# Designing a nanobody against a Helicobacter FeoA-like protein

The target is the ferrous iron transporter FeoA-like domain-containing protein from Helicobacter.

Target sequence: MTINSLKDGEYGVIARIDANEKMRERLFSFGLVKSSHIKRVKSSLGGSTILVEIDRSCVALRAEEAESIIIQKG

Starting nanobody, numbered sequentially along the chain: EVQLLESGGGLVQAGDSLRLSCAASGRTSSIAVTGWFRQAPGKEREFVAAIMLKLGLSYYADSVKGRFTISRDNAKNTVYLQMNSLKPEDTAIYYCAADVGDEYIISRRASDYDYWGQGTQVTVSS

The two are predicted to dock like this:
Amino acid sequence: MTINSLKDGEYGVIARIDANEKMRERLFSFGLVKSSHIKRVKSSLGGSTILVEIDRSCVALRAEEAESIIIQKG
Amino acid sequence: EVQLLESGGGLVQAGDSLRLSCAASGRTSSIAVTGWFRQAPGKEREFVAAIMLKLGLSYYADSVKGRFTISRDNAKNTVYLQMNSLKPEDTAIYYCAADVGDEYIISRRASDYDYWGQGTQVTVSS
């Protein structure tokens, strides 16, 4: 499942990132890696951007980036 | 090169509301994120809330979620913190802070913010 399957306030653990190398490197720079705990906070109006909480930061992901992140709930 | 000026602090009773303002001047186009931190005596500055100025997305500390609302008026270079249902534990000096870094990231660490206001006192009595 992906971040898009979570409701606002729900958590997941990143199982893998199915993205091209450029996108994966950008996500790594935010701390988004396998085994990271990630919480969905909310999405923008229109749904083009999803706000997630990781570690010490809150990051705005584009929908394409969020679809690339495969998670395991709980 | 960026100046921040907080206003709106004061003494209120528990349950009251208060609205803080943070007016930015100088190189305001460089600001990516504006946030609020607070500091009670003997404690470190604690993250309260922040907003991504371009994207309009906001993030809140758990202790204020549902009671505080951060908003922006980019035309006035001003960010607001509406504080409802105030509690004595909200008593602190509230600081406005600006991060000129990545517009897609809100940090909860005070050390990641480049510019700071002088602070405004909020005191909530029972």

All structures and binding effects here come from calculation rather than experiment.

## 1. Positions 106 and 108

Changing the binder's isoleucine 106 to glutamine and arginine 108 to alanine, both in CDR3, is predicted to be damaging. Neither the start nor this variant docks reliably, so contacts cannot explain the result. The start remains the current lead.

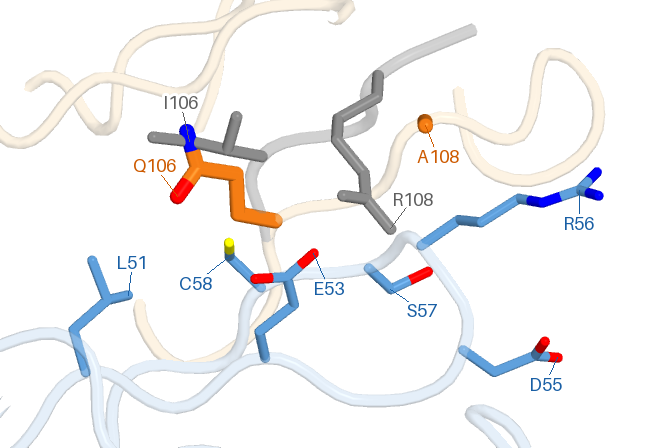
Isoleucine 106 to glutamine and arginine 108 to alanine near target Glu53, Arg56 and Cys58, with old side chains gray, new ones orange and target residues blue. In every panel, a dashed line is a polar contact in that particular model; only those that persist from model to model count as bonds in the text.

## 2. Positions 59 and 104

Tyrosine 59 to glycine in CDR2, with tyrosine 104 to phenylalanine in CDR3, is disfavored by the calculation. One change removes a whole side chain and the other a hydroxyl, but without a dependable pose neither can be tied to a contact.

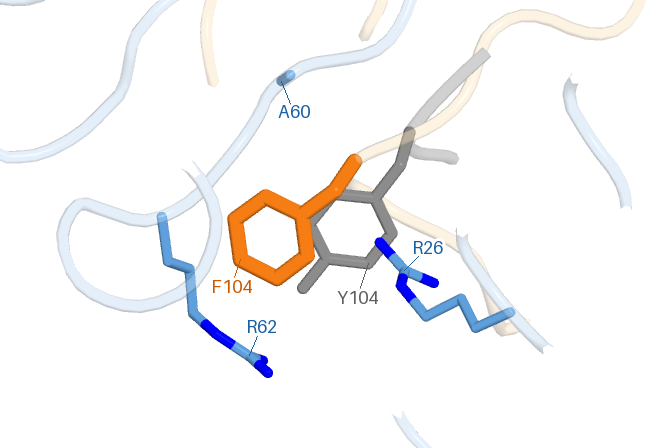
Tyrosine 104 to phenylalanine, with target Arg26, Ala60 and Arg62.

## 3. Positions 57, 58 and 59

Three CDR2 changes, leucine 57 to arginine, serine 58 to glycine and tyrosine 59 to phenylalanine, are predicted to diminish binding. The binder's placement remains uncertain, leaving the cause unknown.

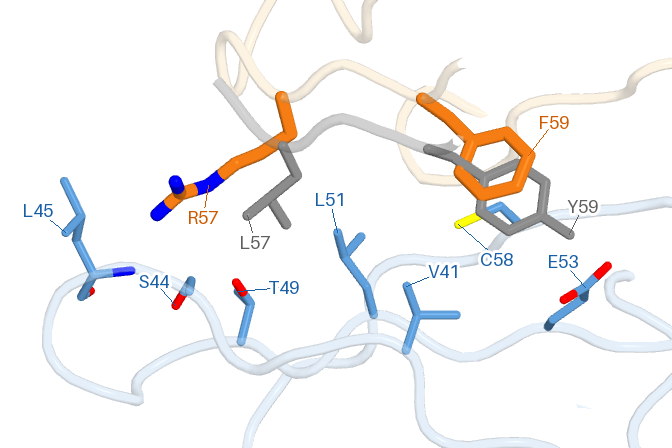
Leucine 57 to arginine and tyrosine 59 to phenylalanine, with target Leu45, Thr49, Leu51 and Glu53.

## 4. Positions 104 and 105

Tyrosine 104 to glutamine and isoleucine 105 to valine, both in CDR3, are predicted to be advantageous. A credible pose now appears. Gln104, whose amide can both donate and accept hydrogen bonds, reaches the target's helical Arg26 and Glu65. It also lies against target Phe30 and bonds to the backbone of target Ala60, including through its own main chain.

Val105 rests on target Phe30 and Val59, a natural setting for a small hydrophobic group. The pair shares the credit, and this variant becomes the current lead.

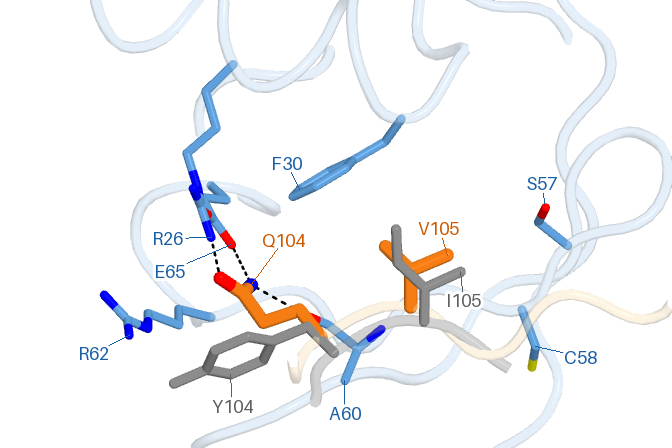
Tyrosine 104 to glutamine and isoleucine 105 to valine, with target Arg26, Phe30, Ala60 and Glu65.

## 5. Positions 104, 105 and 107

Glutamine 104 to valine, valine 105 to methionine and serine 107 to proline are predicted to be tolerated, with about the same result as the current lead. Val104 gives up the side-chain hydrogen bonds but keeps the main-chain link to target Ala60 and packs against Phe30 and Ala60. Met105 trades target Phe30 for Ser57 while keeping Val59, and position 107 still only grazes the target.

Glutamine's polar bonds therefore seem dispensable in this combination. The changes are not kept.

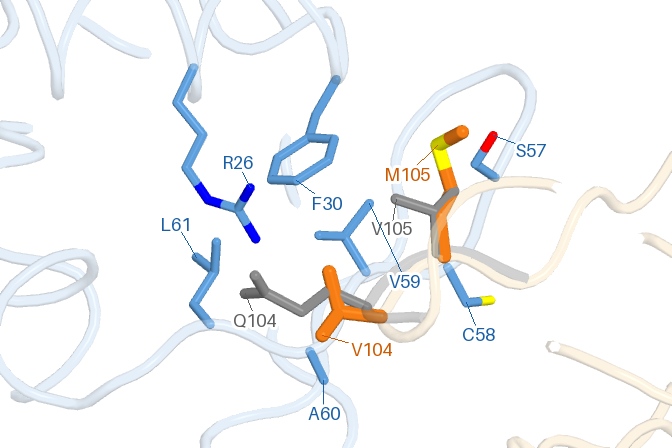
Glutamine 104 to valine and valine 105 to methionine, with target Phe30, Ser57, Val59 and Ala60.

## 6. Positions 52, 55 and 105

The calculation disfavors methionine 52 to phenylalanine and leucine 55 to isoleucine in CDR2, combined with valine 105 to proline. The pose becomes unreliable. Met52 had rested on target Ala60, where a rigid ring may fit poorly, and proline may distort CDR3 where it meets target Phe30 and Val59.

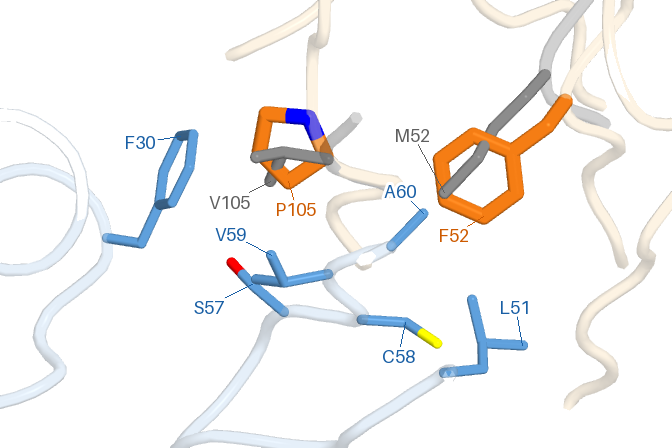
Valine 105 to proline and methionine 52 to phenylalanine, with target Phe30, Val59 and Ala60.

## 7. Positions 55 and 106

Leucine 55 to tryptophan with isoleucine 106 to arginine is predicted to be severely damaging. No clear pose survives. Leu55 had only brushed target Ala60, while Ile106 paired its backbone with target Cys58. Either larger side chain might disturb that arrangement.

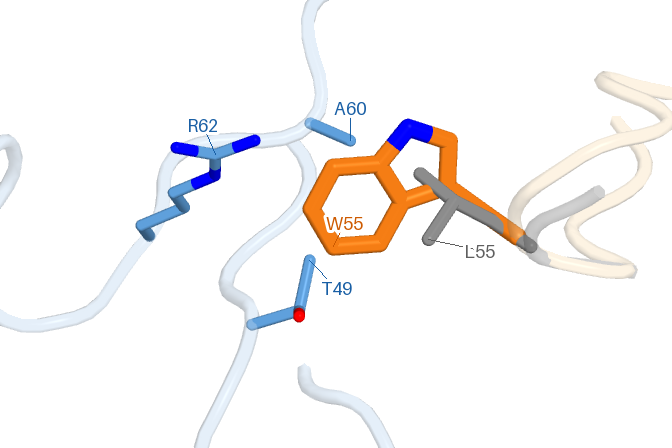
Leucine 55 to tryptophan, laid onto the earlier design's pose, with target Thr49, Ala60 and Arg62.

## 8. Positions 57 and 108

Leucine 57 to tyrosine with arginine 108 to glycine is predicted to boost binding greatly. Leu57 had made only glancing contact with target Thr49 and Ala60. Tyr57 lies against target Leu45, Thr49 and Leu51 and hydrogen-bonds to Thr49. A ring with a polar tip suits such a mix of hydrophobic and hydroxyl groups.

Gly108 loses arginine's salt bridge to target Glu53 and its packing on Arg56, but keeps the backbone bond to Arg56. Meanwhile, binder Arg109 gains a salt bridge to target Asp55. Either change may contribute, and both pass into the current lead.

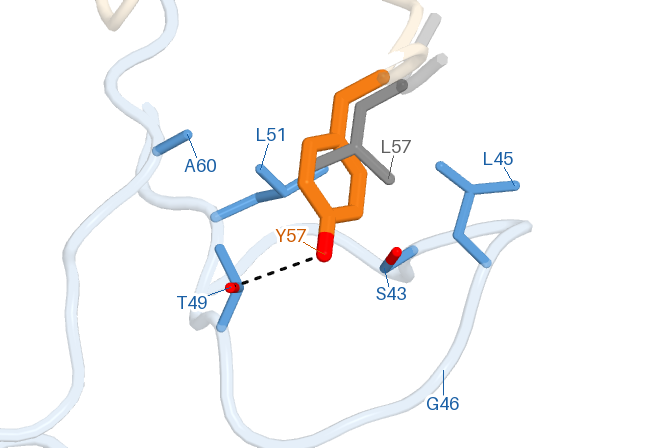
Leucine 57 to tyrosine, with target Leu45, Thr49 and Leu51.

## 9. Positions 56 and 106

Glycine 56 to aspartate with isoleucine 106 to glutamine is strongly disfavored by the calculation. The pose shifts, and binder residue 56 skims target Lys42 instead of Leu45. Gln106 touches target Phe30, Ser57 and Val59 and hydrogen-bonds to Ser57, but the backbone link to Cys58 disappears.

Binder Tyr57 also loses target Leu45 and its bond to Thr49. The new contacts apparently cannot replace the old.

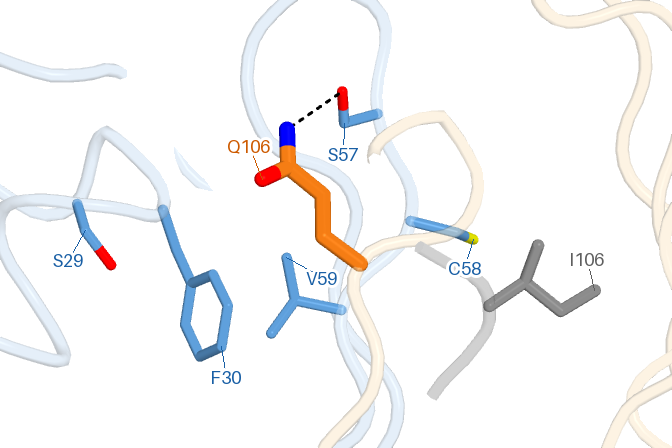
Isoleucine 106 to glutamine, with the old binder laid onto the new pose, near target Phe30, Ser57 and Val59.

## 10. Positions 102, 106 and 109

Aspartate 102 to glutamate, isoleucine 106 to threonine and arginine 109 to leucine, all in CDR3, are predicted to diminish binding sharply. The variant has no trustworthy pose. Asp102 had formed a salt bridge with target Arg26, and Arg109 with target Asp55. Leucine cannot make such a bridge, and glutamate's extra length may misplace its charge.

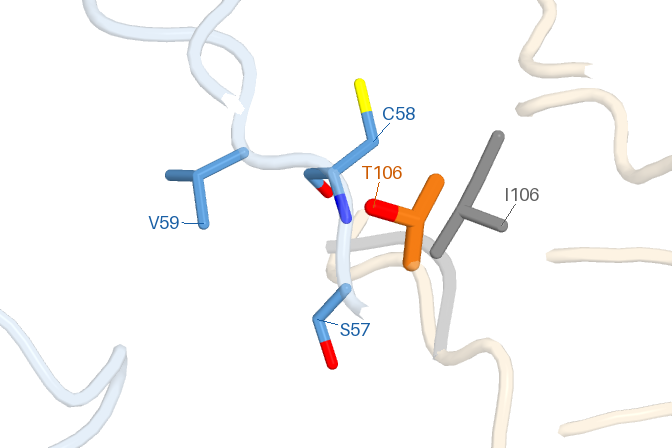
Isoleucine 106 to threonine, laid onto the earlier design's pose, with target Ser57, Cys58 and Val59.

## 11. Positions 57 and 105

Tyrosine 57 to tryptophan with valine 105 to threonine is predicted to be highly damaging. Docking again becomes uncertain. Tryptophan is bulkier and lacks tyrosine's hydroxyl, so it may fit poorly at target Thr49. Threonine resembles valine in shape but would bring a polar group against target Phe30 and Val59.

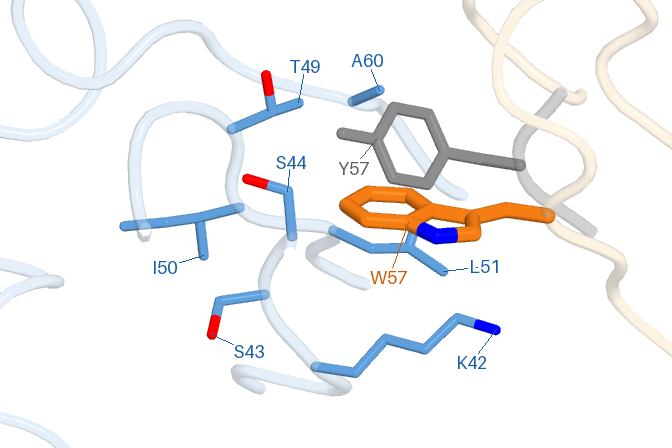
Tyrosine 57 to tryptophan, with target Ser43, Thr49 and Leu51.

## 12. Positions 106 and 107

Isoleucine 106 to leucine with serine 107 to threonine is heavily disfavored by the calculation. Yet the backbone bond to target Cys58 persists, position 107 still just brushes target Arg56 and Ser57, and binder Tyr57 adds packing on target Ala60. The contacts do not explain the drop.

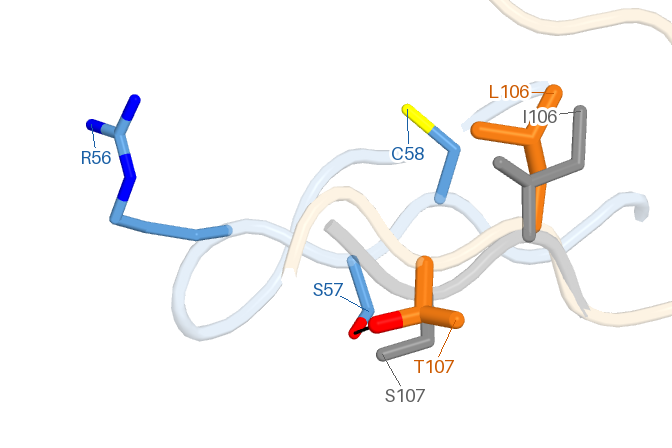
Isoleucine 106 to leucine and serine 107 to threonine, with target Arg56, Ser57 and Cys58.

## 13. Positions 59 and 102

Tyrosine 59 to arginine with aspartate 102 to glutamine is predicted to diminish binding greatly. Tyr59 had hydrogen-bonded to target Glu53 and packed on Glu53 and Cys58. Arginine keeps only Cys58, despite a charge that could complement Glu53.

Neutral Gln102 stays on target Phe30 but loses the salt bridge to Arg26, and binder Tyr57 slides from target Leu45 toward Lys42 and Ser44. Any of these losses could matter.

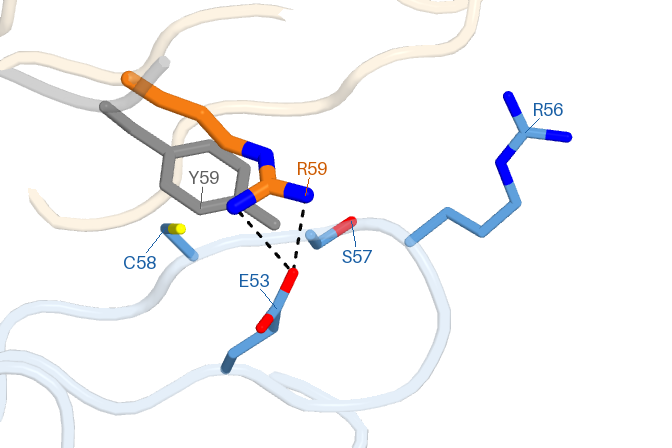
Tyrosine 59 to arginine, with target Glu53 and Cys58.

## 14. Positions 57, 104 and 105

Tyrosine 57 to leucine, glutamine 104 to tyrosine and valine 105 to isoleucine restore starting residues and are predicted to be very damaging. Leu57 retains only target Leu51. Tyr104 keeps its links to target Ala60's backbone and Arg62 but loses Arg26, Glu65 and Phe30, while Ile105 holds Phe30 without Val59. Both loops appear to fit less closely.

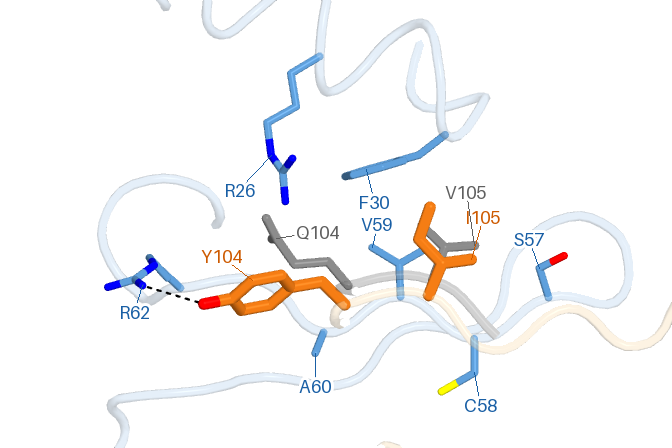
Glutamine 104 to tyrosine and valine 105 to isoleucine, with target Arg26, Phe30, Ala60 and Arg62.

## 15. Positions 59 and 109

The calculation strongly disfavors tyrosine 59 to arginine with arginine 109 to aspartate. No reliable pose remains. Arg109 had bonded to target Asp55 and Ser57, and an aspartate there would probably repel Asp55. The tyrosine that engaged target Glu53 is gone too.

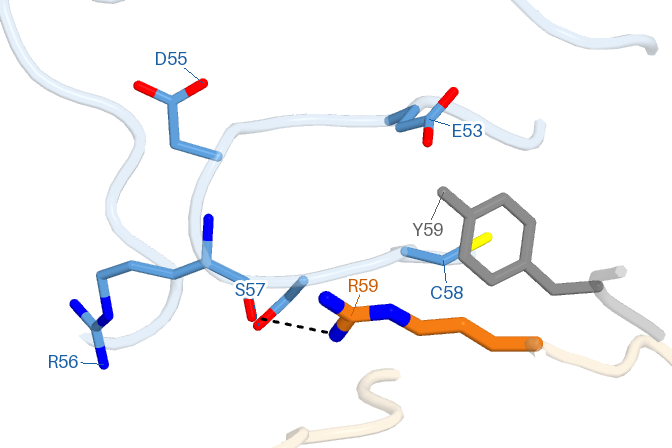
Tyrosine 59 to arginine, with target Glu53, Asp55 and Cys58.

## 16. Positions 30, 32 and 54

Serine 30 to isoleucine and alanine 32 to lysine in CDR1, with lysine 54 to arginine in CDR2, are predicted to be advantageous. None of these positions touches the target consistently before or after, so any effect on loop shape or overall charge is conjecture. This variant becomes the current lead.

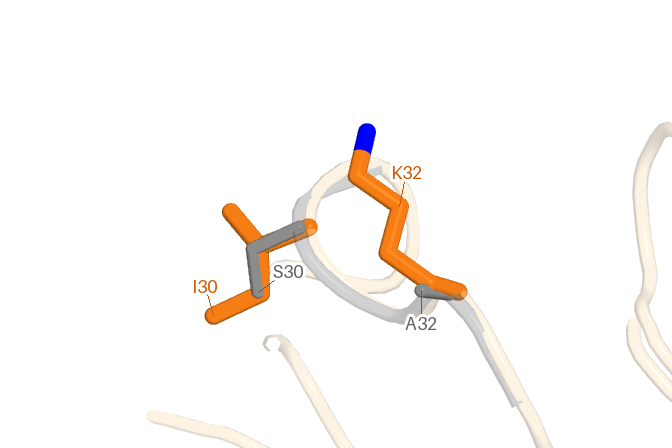
Serine 30 to isoleucine and alanine 32 to lysine, with no target residue close enough to draw.

## 17. Positions 102 and 106

Aspartate 102 to glutamate with isoleucine 106 to glutamine is predicted to diminish binding steeply. The pose is no longer dependable, although binder Arg109 is retained. Aspartate's reach to target Arg26, isoleucine's support of the backbone pairing with target Cys58, or both may be important.

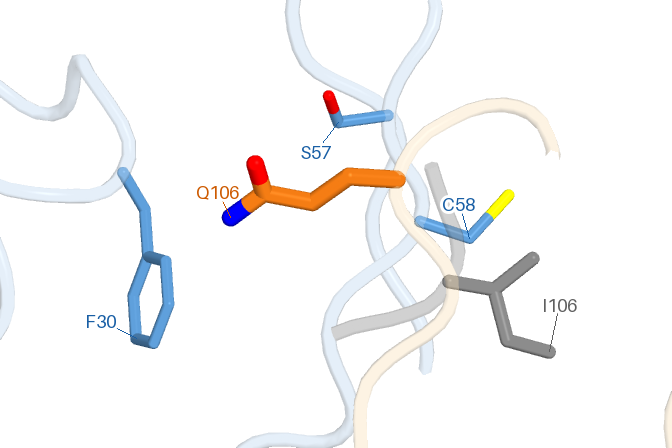
Isoleucine 106 to glutamine, with target Phe30, Ser57 and Cys58.

## 18. Positions 57 and 105

Tyrosine 57 to leucine with valine 105 to isoleucine is predicted to be severely damaging. Leu57 keeps target Leu45 but loses Ser43, Leu51 and both packing and hydrogen bonding at Thr49. Position 105 touches target Phe30 either way, which suggests, without proving, that losing tyrosine is the larger cost.

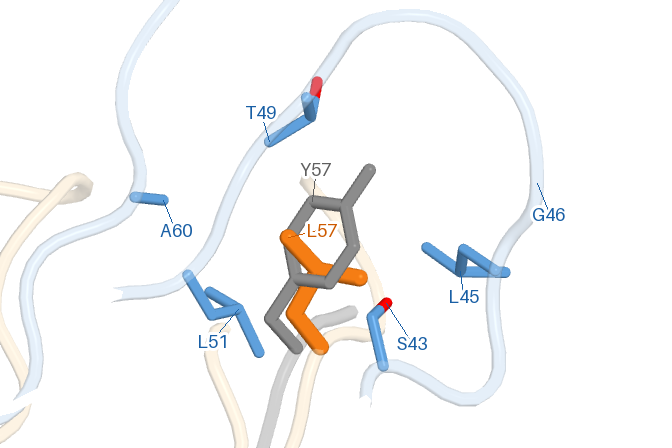
Tyrosine 57 to leucine, with target Ser43, Leu45, Thr49 and Leu51.

## 19. Positions 56 and 57

Glycine 56 to arginine with tyrosine 57 to glutamine is strongly disfavored by the calculation. The new arginine merely grazes target Ser44. Gln57 hydrogen-bonds to target Ser44 and touches Leu51, but gives up Ser43, Leu45 and Thr49. A flexible amide seems a poor substitute for the ring, though losing glycine may also strain CDR2.

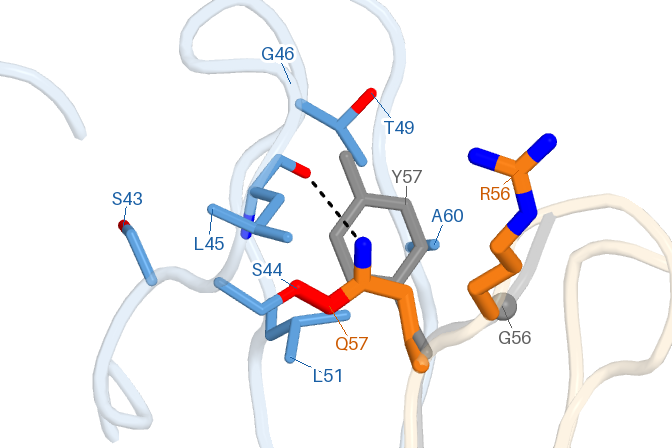
Tyrosine 57 to glutamine and glycine 56 to arginine, with target Ser44, Leu45, Thr49 and Leu51.

## What this target wants from a binder

The best design is variant 16, which also carries the changes from variants 4 and 8. It is predicted to be far better than the start, with a moderately confident interface.

Final sequence: EVQLLESGGGLVQAGDSLRLSCAASGRTSIIKVTGWFRQAPGKEREFVAAIMLRLGYSYYADSVKGRFTISRDNAKNTVYLQMNSLKPEDTAIYYCAADVGDEQVISGRASDYDYWGQGTQVTVSS

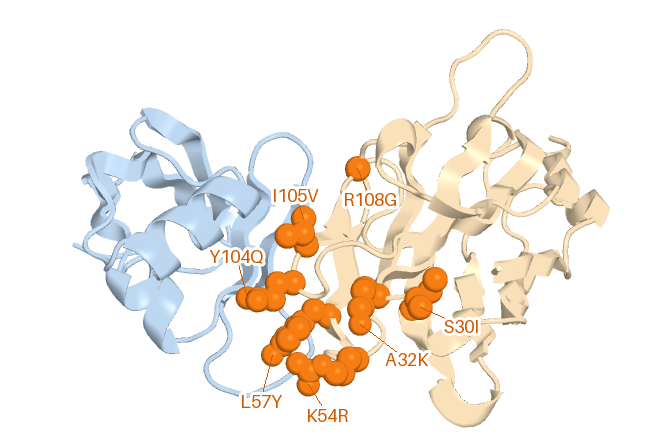
The whole final complex, with the target pale blue, the binder pale orange and side chains that differ from the start as orange spheres.

The predictions favor a CDR3 that runs along the target's backbone, with binder positions 104, 106 and 108 bonding to target Ala60, Cys58 and Arg56. Charges flank this stretch: binder Asp102 meets target Arg26, and binder Arg109 meets target Asp55. Between them, the favored residues are glutamine at 104, valine at 105 against target Phe30, isoleucine at 106 and glycine at 108. Valine at 104 with methionine at 105 is tolerated alongside proline at 107.

In CDR2, the predictions favor Tyr57 across target Leu45, Thr49 and Leu51, Tyr59 against target Glu53, and Met52 on target Ala60. Binder Ile30, Lys32 and Arg54 are favored as a group without steady contacts. Like charges remain close between binder framework Lys65 and target Lys39, and between binder Arg109 and target Arg56.

The predictions argue against replacing either CDR2 tyrosine, Gly56, Asp102, Ile106 or Arg109, even conservatively, and against proline or threonine at 105. Every variant combines several changes, so these preferences at single positions remain inferences.